# Side-chain changes in a minibinder for a PTS IIA subunit

The target is subunit IIA of a PTS sugar transporter from Salinivibrio, or possibly one domain of it. Its site consists mainly of β-strands, with adjoining loops and a little helix.

Target sequence: MVVDIEHGKLIVTAHEVVIQLPAMKLSMQVQSDSLQIIADANVLVADAGDVRWSLPLSAQHIALISDMTGIQPQ

Starting minibinder, 92 residues: HNLNLPVKASFVMTNDEYYIAEKPIPVKEENVIARASYKGIELIVFQEKKTGYFYLSTIKDGKEDLLELVTEGSKPKGEKGKLNIVFSSYEQ

Structure prediction before any mutation:
Amino acid sequence: MVVDIEHGKLIVTAHEVVIQLPAMKLSMQVQSDSLQIIADANVLVADAGDVRWSLPLSAQHIALISDMTGIQPQ
Amino acid sequence: HNLNLPVKASFVMTNDEYYIAEKPIPVKEENVIARASYKGIELIVFQEKKTGYFYLSTIKDGKEDLLELVTEGSKPKGEKGKLNIVFSSYEQ
């Protein structure tokens, strides 16, 4: 599923989330089993050992990611 | 490292050009676009509301550097460089 977000695109499947922010030439990716959702802060988190990133999103996009991946918010 | 292993997570930023910022610009939480860390390196990508320009703050070994990202419509000043950040974590 591909959704427009501020500065780019969100690509969500059951297995993976990809964020593309072309203005900054930035691409971020996480497999669902390394994904965390921080509902209180509306933050998507990738935590994969040596690599960790976080991205603020709208509550609508956070809910979409949770529904598509089955990852429960923390 | 085996390139055939699936990527668990990645953070990739490959700007053609950047400039070292001449003055510090404080990071405001409402302006943060993304954060990342990799092996003791910390990054914050943010947009200054006043100008619309994008910045990369890096912290390595306690030293902060601030870069202005070259984007459409920006008019950067200072020293140029090419940015190539690839943080990848692979399934073991």
């Amino acid at each position: 599923m591909v959704v427009d977000i501020e500065h780019g695109k969100l690509i969500v499947t059951a297995h993976e989330v990809v964020i593309q922010l072309p203005a900054m030439k930035l691409s971020m990716q996480v497999q669902s089993d390394s994904l965390q959702i921080i509902a209180d802060a509306n933050v998507l988190v990738a935590d994969a050992g040596d690599v960790r990133w976080s991205l603020p999103l709208s509550a609508q996009h956070i809910a979409l990611i949770s529904d598509m991946t089955g990852i429960q918010p923390q | 490292h085996n390139l055939n292993l699936p990527v668990k997570a990645s953070f990739v930023m490959t700007n053609d050009e950047y400039y070292i910022a001449e003055k510090p610009i404080p990071v405001k939480e409402e302006n943060v676009i993304a954060r990342a860390s990799y092996k003791g390196i910390e990054l914050i990508v943010f947009q200054e509301k006043k100008t619309g320009y994008f910045y990369l703050s890096t912290i390595k070994d306690g030293k902060e550097d601030l870069l202005e990202l070259v984007t459409e419509g920006s008019k950067p000043k200072g020293e140029k460089g090419k940015l190539n950040i690839v943080f990848s974590s692979y399934e073991q």

Binder strand 1 pairs with the target's backbone from Lys25 to Gln31, and binder strand 3 with target Arg52 and Ser54. None of these binders has been made or assayed, so all structures and outcomes are predictions. Each design is built from and compared with the reference, the best design so far.

## Design 1: S88R

Problem: What does arginine do in place of Ser88 on binder strand 7?

Solution: Predicted affinity increases, and S88R enters the reference. Serine and arginine both only graze target Val51, so the contacts do not explain the gain.

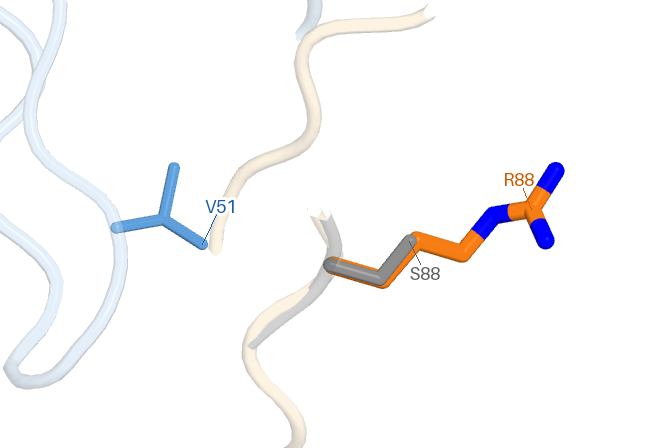
S88R beside target Val51, with the old side chain gray, the new one orange and the target blue. Here and below, any dashes link polar atoms that lie close in one sampled model; only those that persist from model to model count as bonds in the text.

## Design 2: Y38K

Problem: How does lysine compare with Tyr38 on binder strand 3?

Solution: It ranks about the same, and the reference stands. Tyrosine rests against target Asp50 and Val51, whereas lysine keeps only Val51 and forms no salt bridge with the aspartate. The ring appears dispensable.

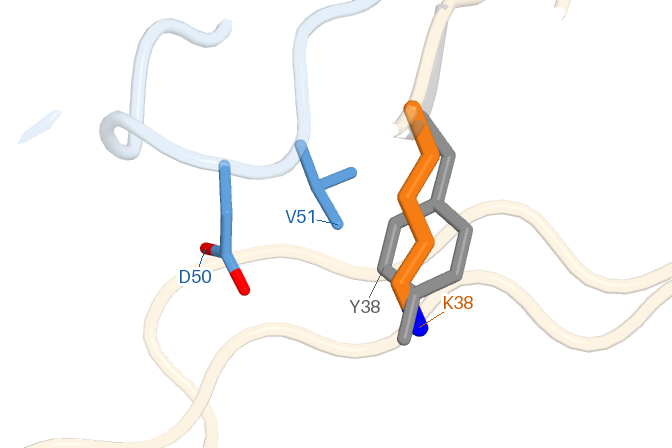
Y38K with target Asp50 and Val51.

## Design 3: S37W

Problem: What if binder Ser37, one step back along that strand, becomes tryptophan?

Solution: Predicted affinity holds steady, so serine stays. Tryptophan preserves the backbone hydrogen bonding to target Arg52 and adds packing against Arg52 and Trp53. Binder Ala36 loses its own contact with Trp53, which may offset the addition.

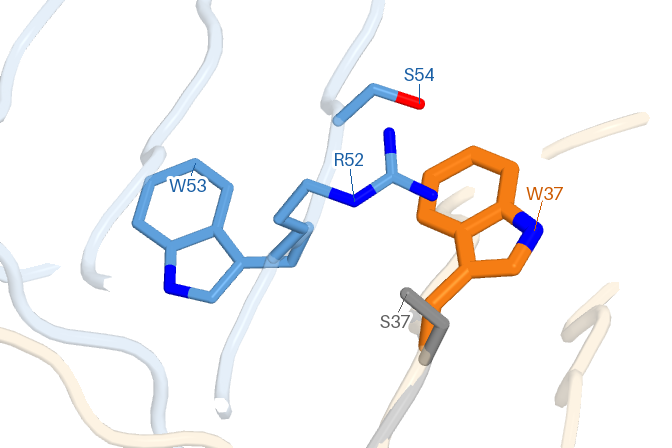
S37W with target Arg52, Trp53 and Ser54.

## Design 4: K8L and F11G

Problem: On binder strand 1, Lys8 becomes leucine and Phe11 glycine. What follows?

Solution: The design ranks far worse and is dropped. Phe11 lies against target Leu26, Met28 and Trp53, while glycine makes no lasting contact. Binder position 8 trades backbone pairing with target Gln31 for contact with Val51, and hydrogen bonds to target Gln29 disappear. Uncovering the hydrophobic patch is a plausible cause, though the two changes are not separated.

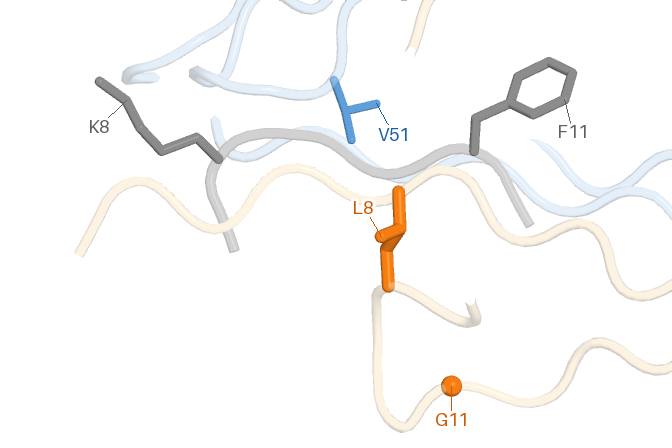
K8L and F11G near target Val51, with the old binder laid onto the new pose.

## Design 5: A9F and F87D

Problem: Suppose the binder takes phenylalanine at Ala9 on strand 1 and aspartate at Phe87 on strand 7. How does it fare?

Solution: Predicted affinity decreases, and neither change is kept. The pose shifts: Phe9 meets target Leu26, Met28 and Trp53 instead of alanine's partner, Val30, and binder Pro6 replaces Lys8 in pairing with target Gln31. Asp87 also gives up the contact with target Val51. Either the slipped strand or that lost nonpolar contact could be responsible.

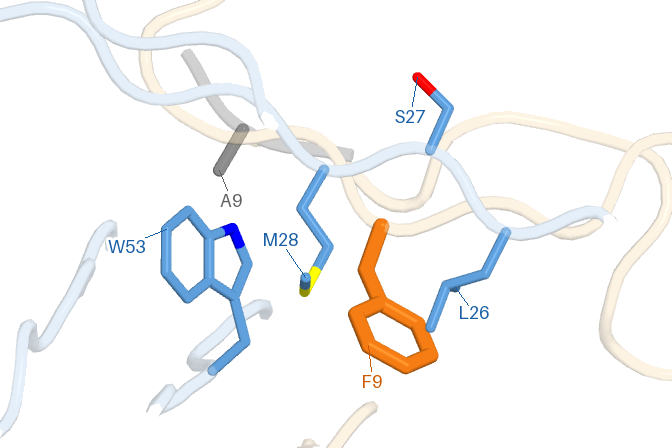
A9F with target Leu26, Met28 and Trp53, the old binder laid onto the new pose.

## Design 6: A9L

Problem: What about leucine at binder position 9, on its own?

Solution: The ranking hardly moves, and Ala9 remains. Leucine reaches beyond target Val30 to Ala46, Asp47, Ala48, Val51 and Trp53, while binder Tyr38 and Lys39 lose touch with target Asp50. A wider reach need not mean higher predicted affinity.

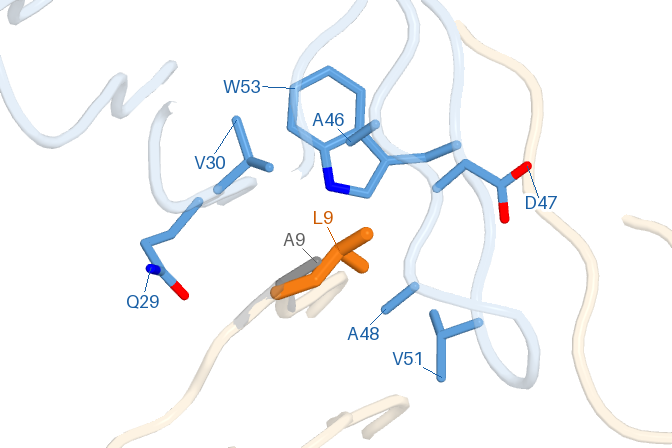
A9L among target Val30, Ala46, Asp47, Ala48, Val51 and Trp53.

## Design 7: A9Q and F11L

Problem: Where does a binder with Gln9 and Leu11 on strand 1 rank?

Solution: It ranks worse and is set aside. Glutamine touches the same target residues as Leu9 and hydrogen-bonds to the backbone of Ala46, Ala48 and Val51. Leu11 retains phenylalanine's partners. Burying a polar amide may cost more than its bonds repay, but this pair alone cannot establish that.

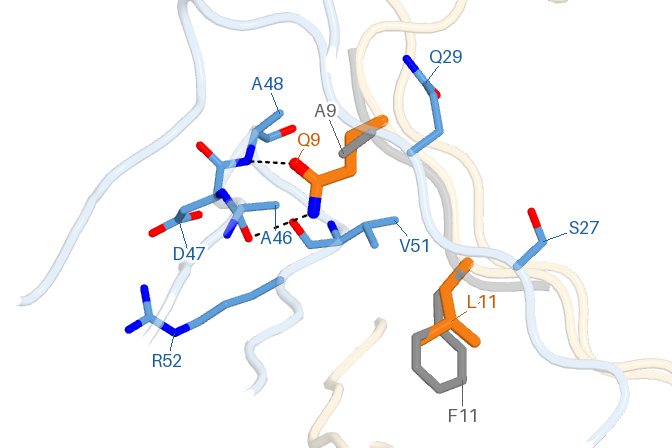
A9Q and F11L with target Ser27, Gln29, Ala46, Ala48 and Val51.

## Design 8: F11R and R88G

Problem: What happens when binder Phe11 becomes arginine and Arg88 becomes glycine?

Solution: Predicted affinity decreases sharply, and the reference is retained. Arg11 leaves target Leu26, Met28 and Trp53 and pairs with the backbone of Gln29, while binder Ala9 takes over pairing with target Gln31. A charge probably suits that hydrophobic patch poorly. Gly88 still grazes target Val51, but removing the helpful Arg88 may also contribute.

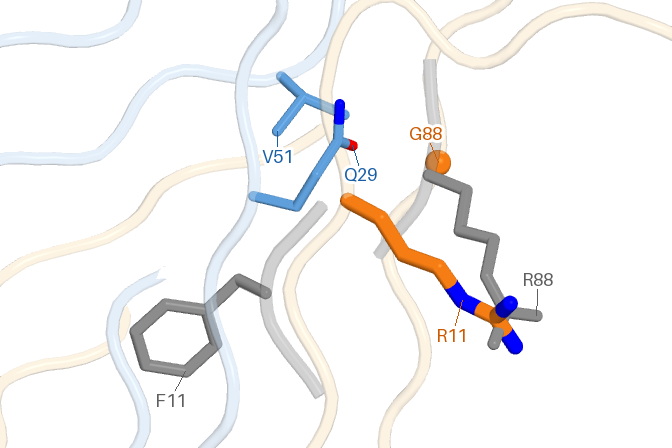
F11R and R88G with target Gln29 and Val51, the old binder laid onto the new pose.

## Design 9: A36W

Problem: How does the binder respond to tryptophan at Ala36 on strand 3?

Solution: It ranks far worse, so alanine is kept. Both residues touch target Trp53, but with tryptophan, binder Lys39, Phe54 and Phe87 lose contact with target Asp50, Ala23 and Val51, respectively. Such scattered losses suggest that the large ring wedges the surfaces apart.

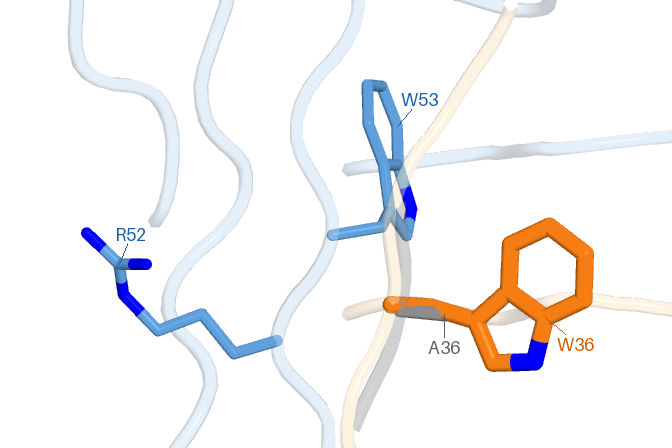
A36W with target Arg52 and Trp53.

## Design 10: K8R and Y38S

Problem: What comes of combining Arg8 on binder strand 1 with Ser38 on strand 3?

Solution: Predicted affinity is essentially unchanged, and neither is adopted. Arg8 maintains the pairing with target Gln31 and adds contact with Ala48. Ser38 still touches target Val51 and hydrogen-bonds to the backbone of Asp50, again suggesting that the tyrosine ring is optional.

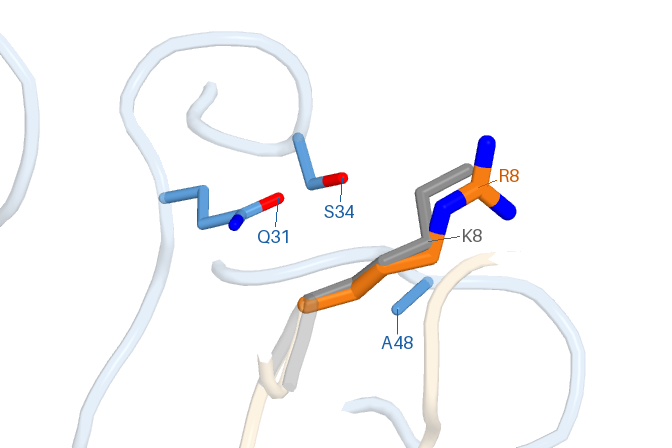
K8R with target Gln31, Ser34 and Ala48.

## Design 11: A9I and D16V

Problem: Binder Ala9 becomes isoleucine, and Asp16 on strand 2 becomes valine. What is the effect?

Solution: The design ranks better and becomes the reference. Ile9 extends from target Val30 to Ser34, Ala46, Asp47, Ala48 and Val51. Val16 surrenders a salt bridge with target Lys25, yet binder Asn15 gains a backbone hydrogen bond to that lysine, and binder Met13 meets target Met24. Isoleucine may fit the largely nonpolar pocket well, but leucine's similar reach brings no gain, so neither change can take sole credit.

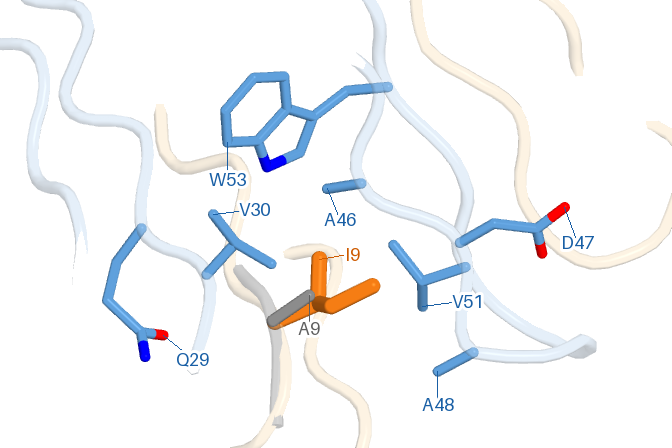
A9I among target Val30, Ala46, Asp47, Ala48 and Val51.

## Design 12: P6K and V7K

Problem: What do two lysines do in the binder loop before strand 1?

Solution: They leave the ranking about level and are not carried forward. Binder position 6 only brushes target Gln31 either way. Lys7 keeps the backbone hydrogen bond to target Gln29 and loses the one to Gln31, apparently at little cost.

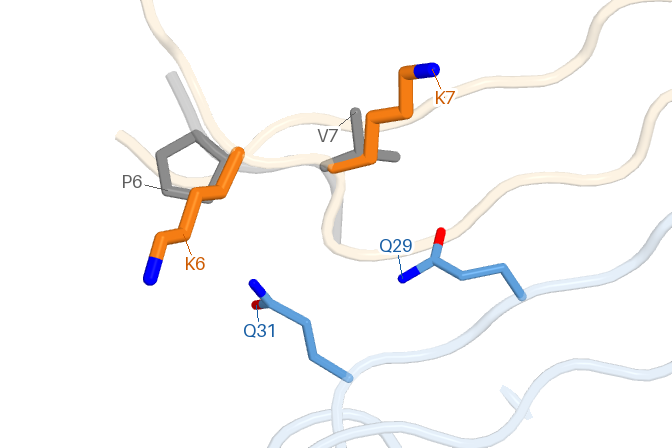
P6K and V7K with target Gln29 and Gln31.

## Design 13: I9V

Problem: Does shortening binder Ile9 to valine matter?

Solution: Predicted affinity stays about the same, and the reference keeps isoleucine. Valine lets go of target Ser34 and Asp47 but holds Val30, Ala46, Ala48 and Val51. Contact with the two polar residues seems to add little.

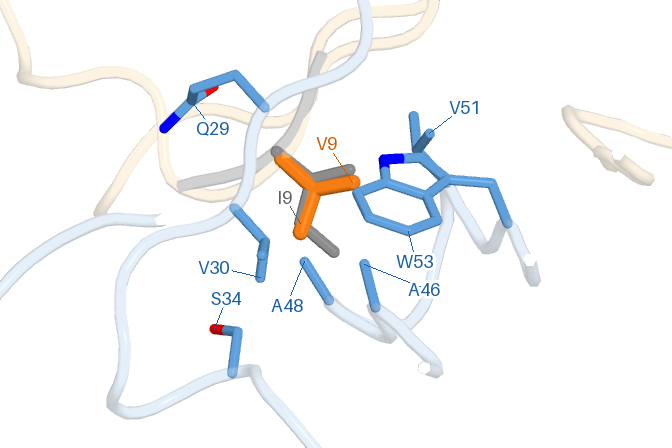
I9V with target Val30, Ser34, Ala46, Ala48 and Val51.

## Design 14: I33L

Problem: How does leucine compare with its isomer, Ile33, on binder strand 3?

Solution: The two rank alike, so Ile33 stays. Each lies against target His7 and Met24, a surface that appears to accept either branching pattern.

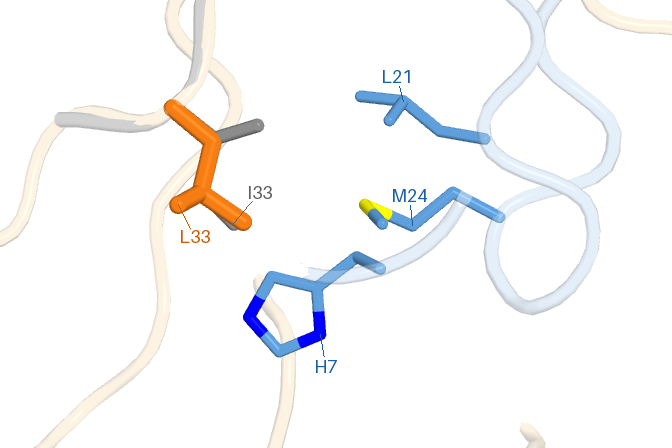
I33L with target His7, Leu21 and Met24.

## Design 15: F11L

Problem: What does leucine at binder position 11 do as a single change?

Solution: Predicted affinity scarcely changes, and Phe11 is retained. Leucine covers the same target Leu26, Met28 and Trp53, although binder Met13 and Ile33 lose contact with target Met24 and His7, respectively. Nonpolar bulk seems sufficient without a ring. This points toward Gln9 as the liability in design 7, though the reference there is different.

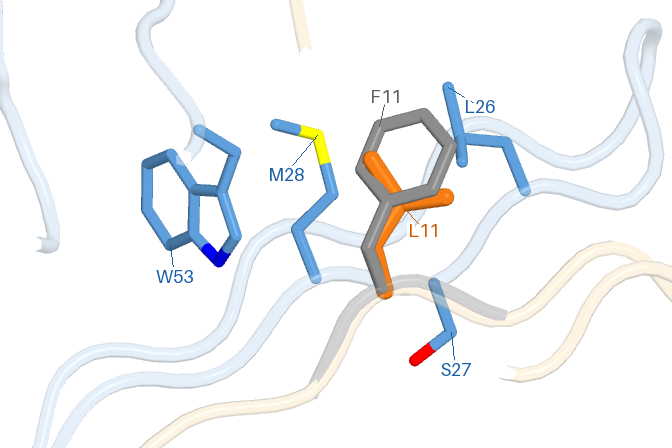
F11L with target Leu26, Met28 and Trp53.

## Design 16: S10A and T71G

Problem: What if the binder loses two hydroxyls, at Ser10 on strand 1 and Thr71 in a loop?

Solution: The design ranks roughly even with the reference, which stands. Ala10 loses the side-chain hydrogen bond to target Gln29 but keeps its backbone bonds to Gln29 and Trp53, which probably matter more. Gly71 gives up only a glancing contact with target Ala23.

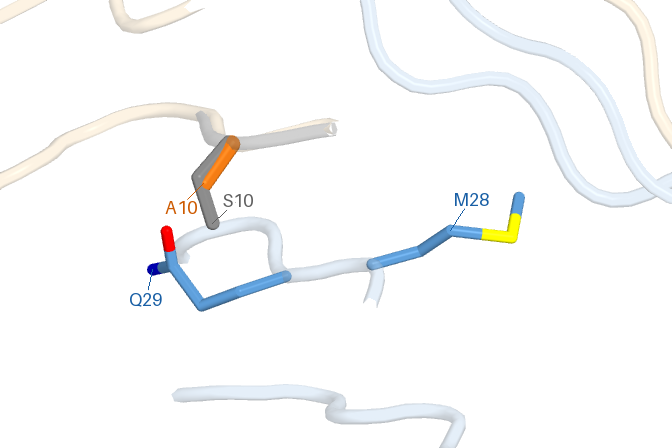
S10A with target Met28 and Gln29.

## What this target wants from a binder

The best overall is design 11, carrying A9I, D16V and S88R. It ranks far better than the start, and its interface is predicted with confidence.

Final sequence: HNLNLPVKISFVMTNVEYYIAEKPIPVKEENVIARASYKGIELIVFQEKKTGYFYLSTIKDGKEDLLELVTEGSKPKGEKGKLNIVFRSYEQ

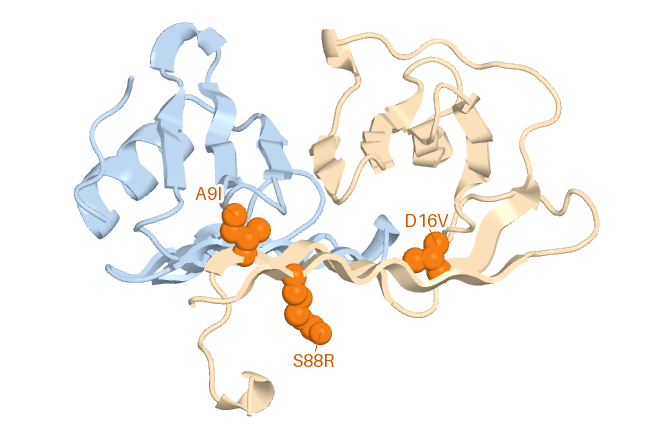
The whole final complex, with the target pale blue, the binder pale orange and the side chains that differ from the start as orange spheres.

The predictions favor a binder that keeps its strand pairing in register: positions 8, 10, 12 and 14 against target Gln31, Gln29, Ser27 and Lys25, and positions 35 and 37 against target Ser54 and Arg52.

On that frame, they favor phenylalanine or leucine at binder position 11, over target Leu26, Met28 and Trp53, and a small alanine at position 36. Isoleucine or valine at position 9, facing the pocket around target Val30, ranks best, in both cases alongside binder Val16. Binder Arg88 helps for reasons the contacts leave open, while positions 6, 7, 10, 33, 37, 38 and 71 tolerate the changes tried.

The clearest thing to avoid is tryptophan's bulk at binder position 36. The predictions also disfavor glycine or arginine at 11, glutamine or phenylalanine at 9, and aspartate at 87, although each of these appears only together with a second change.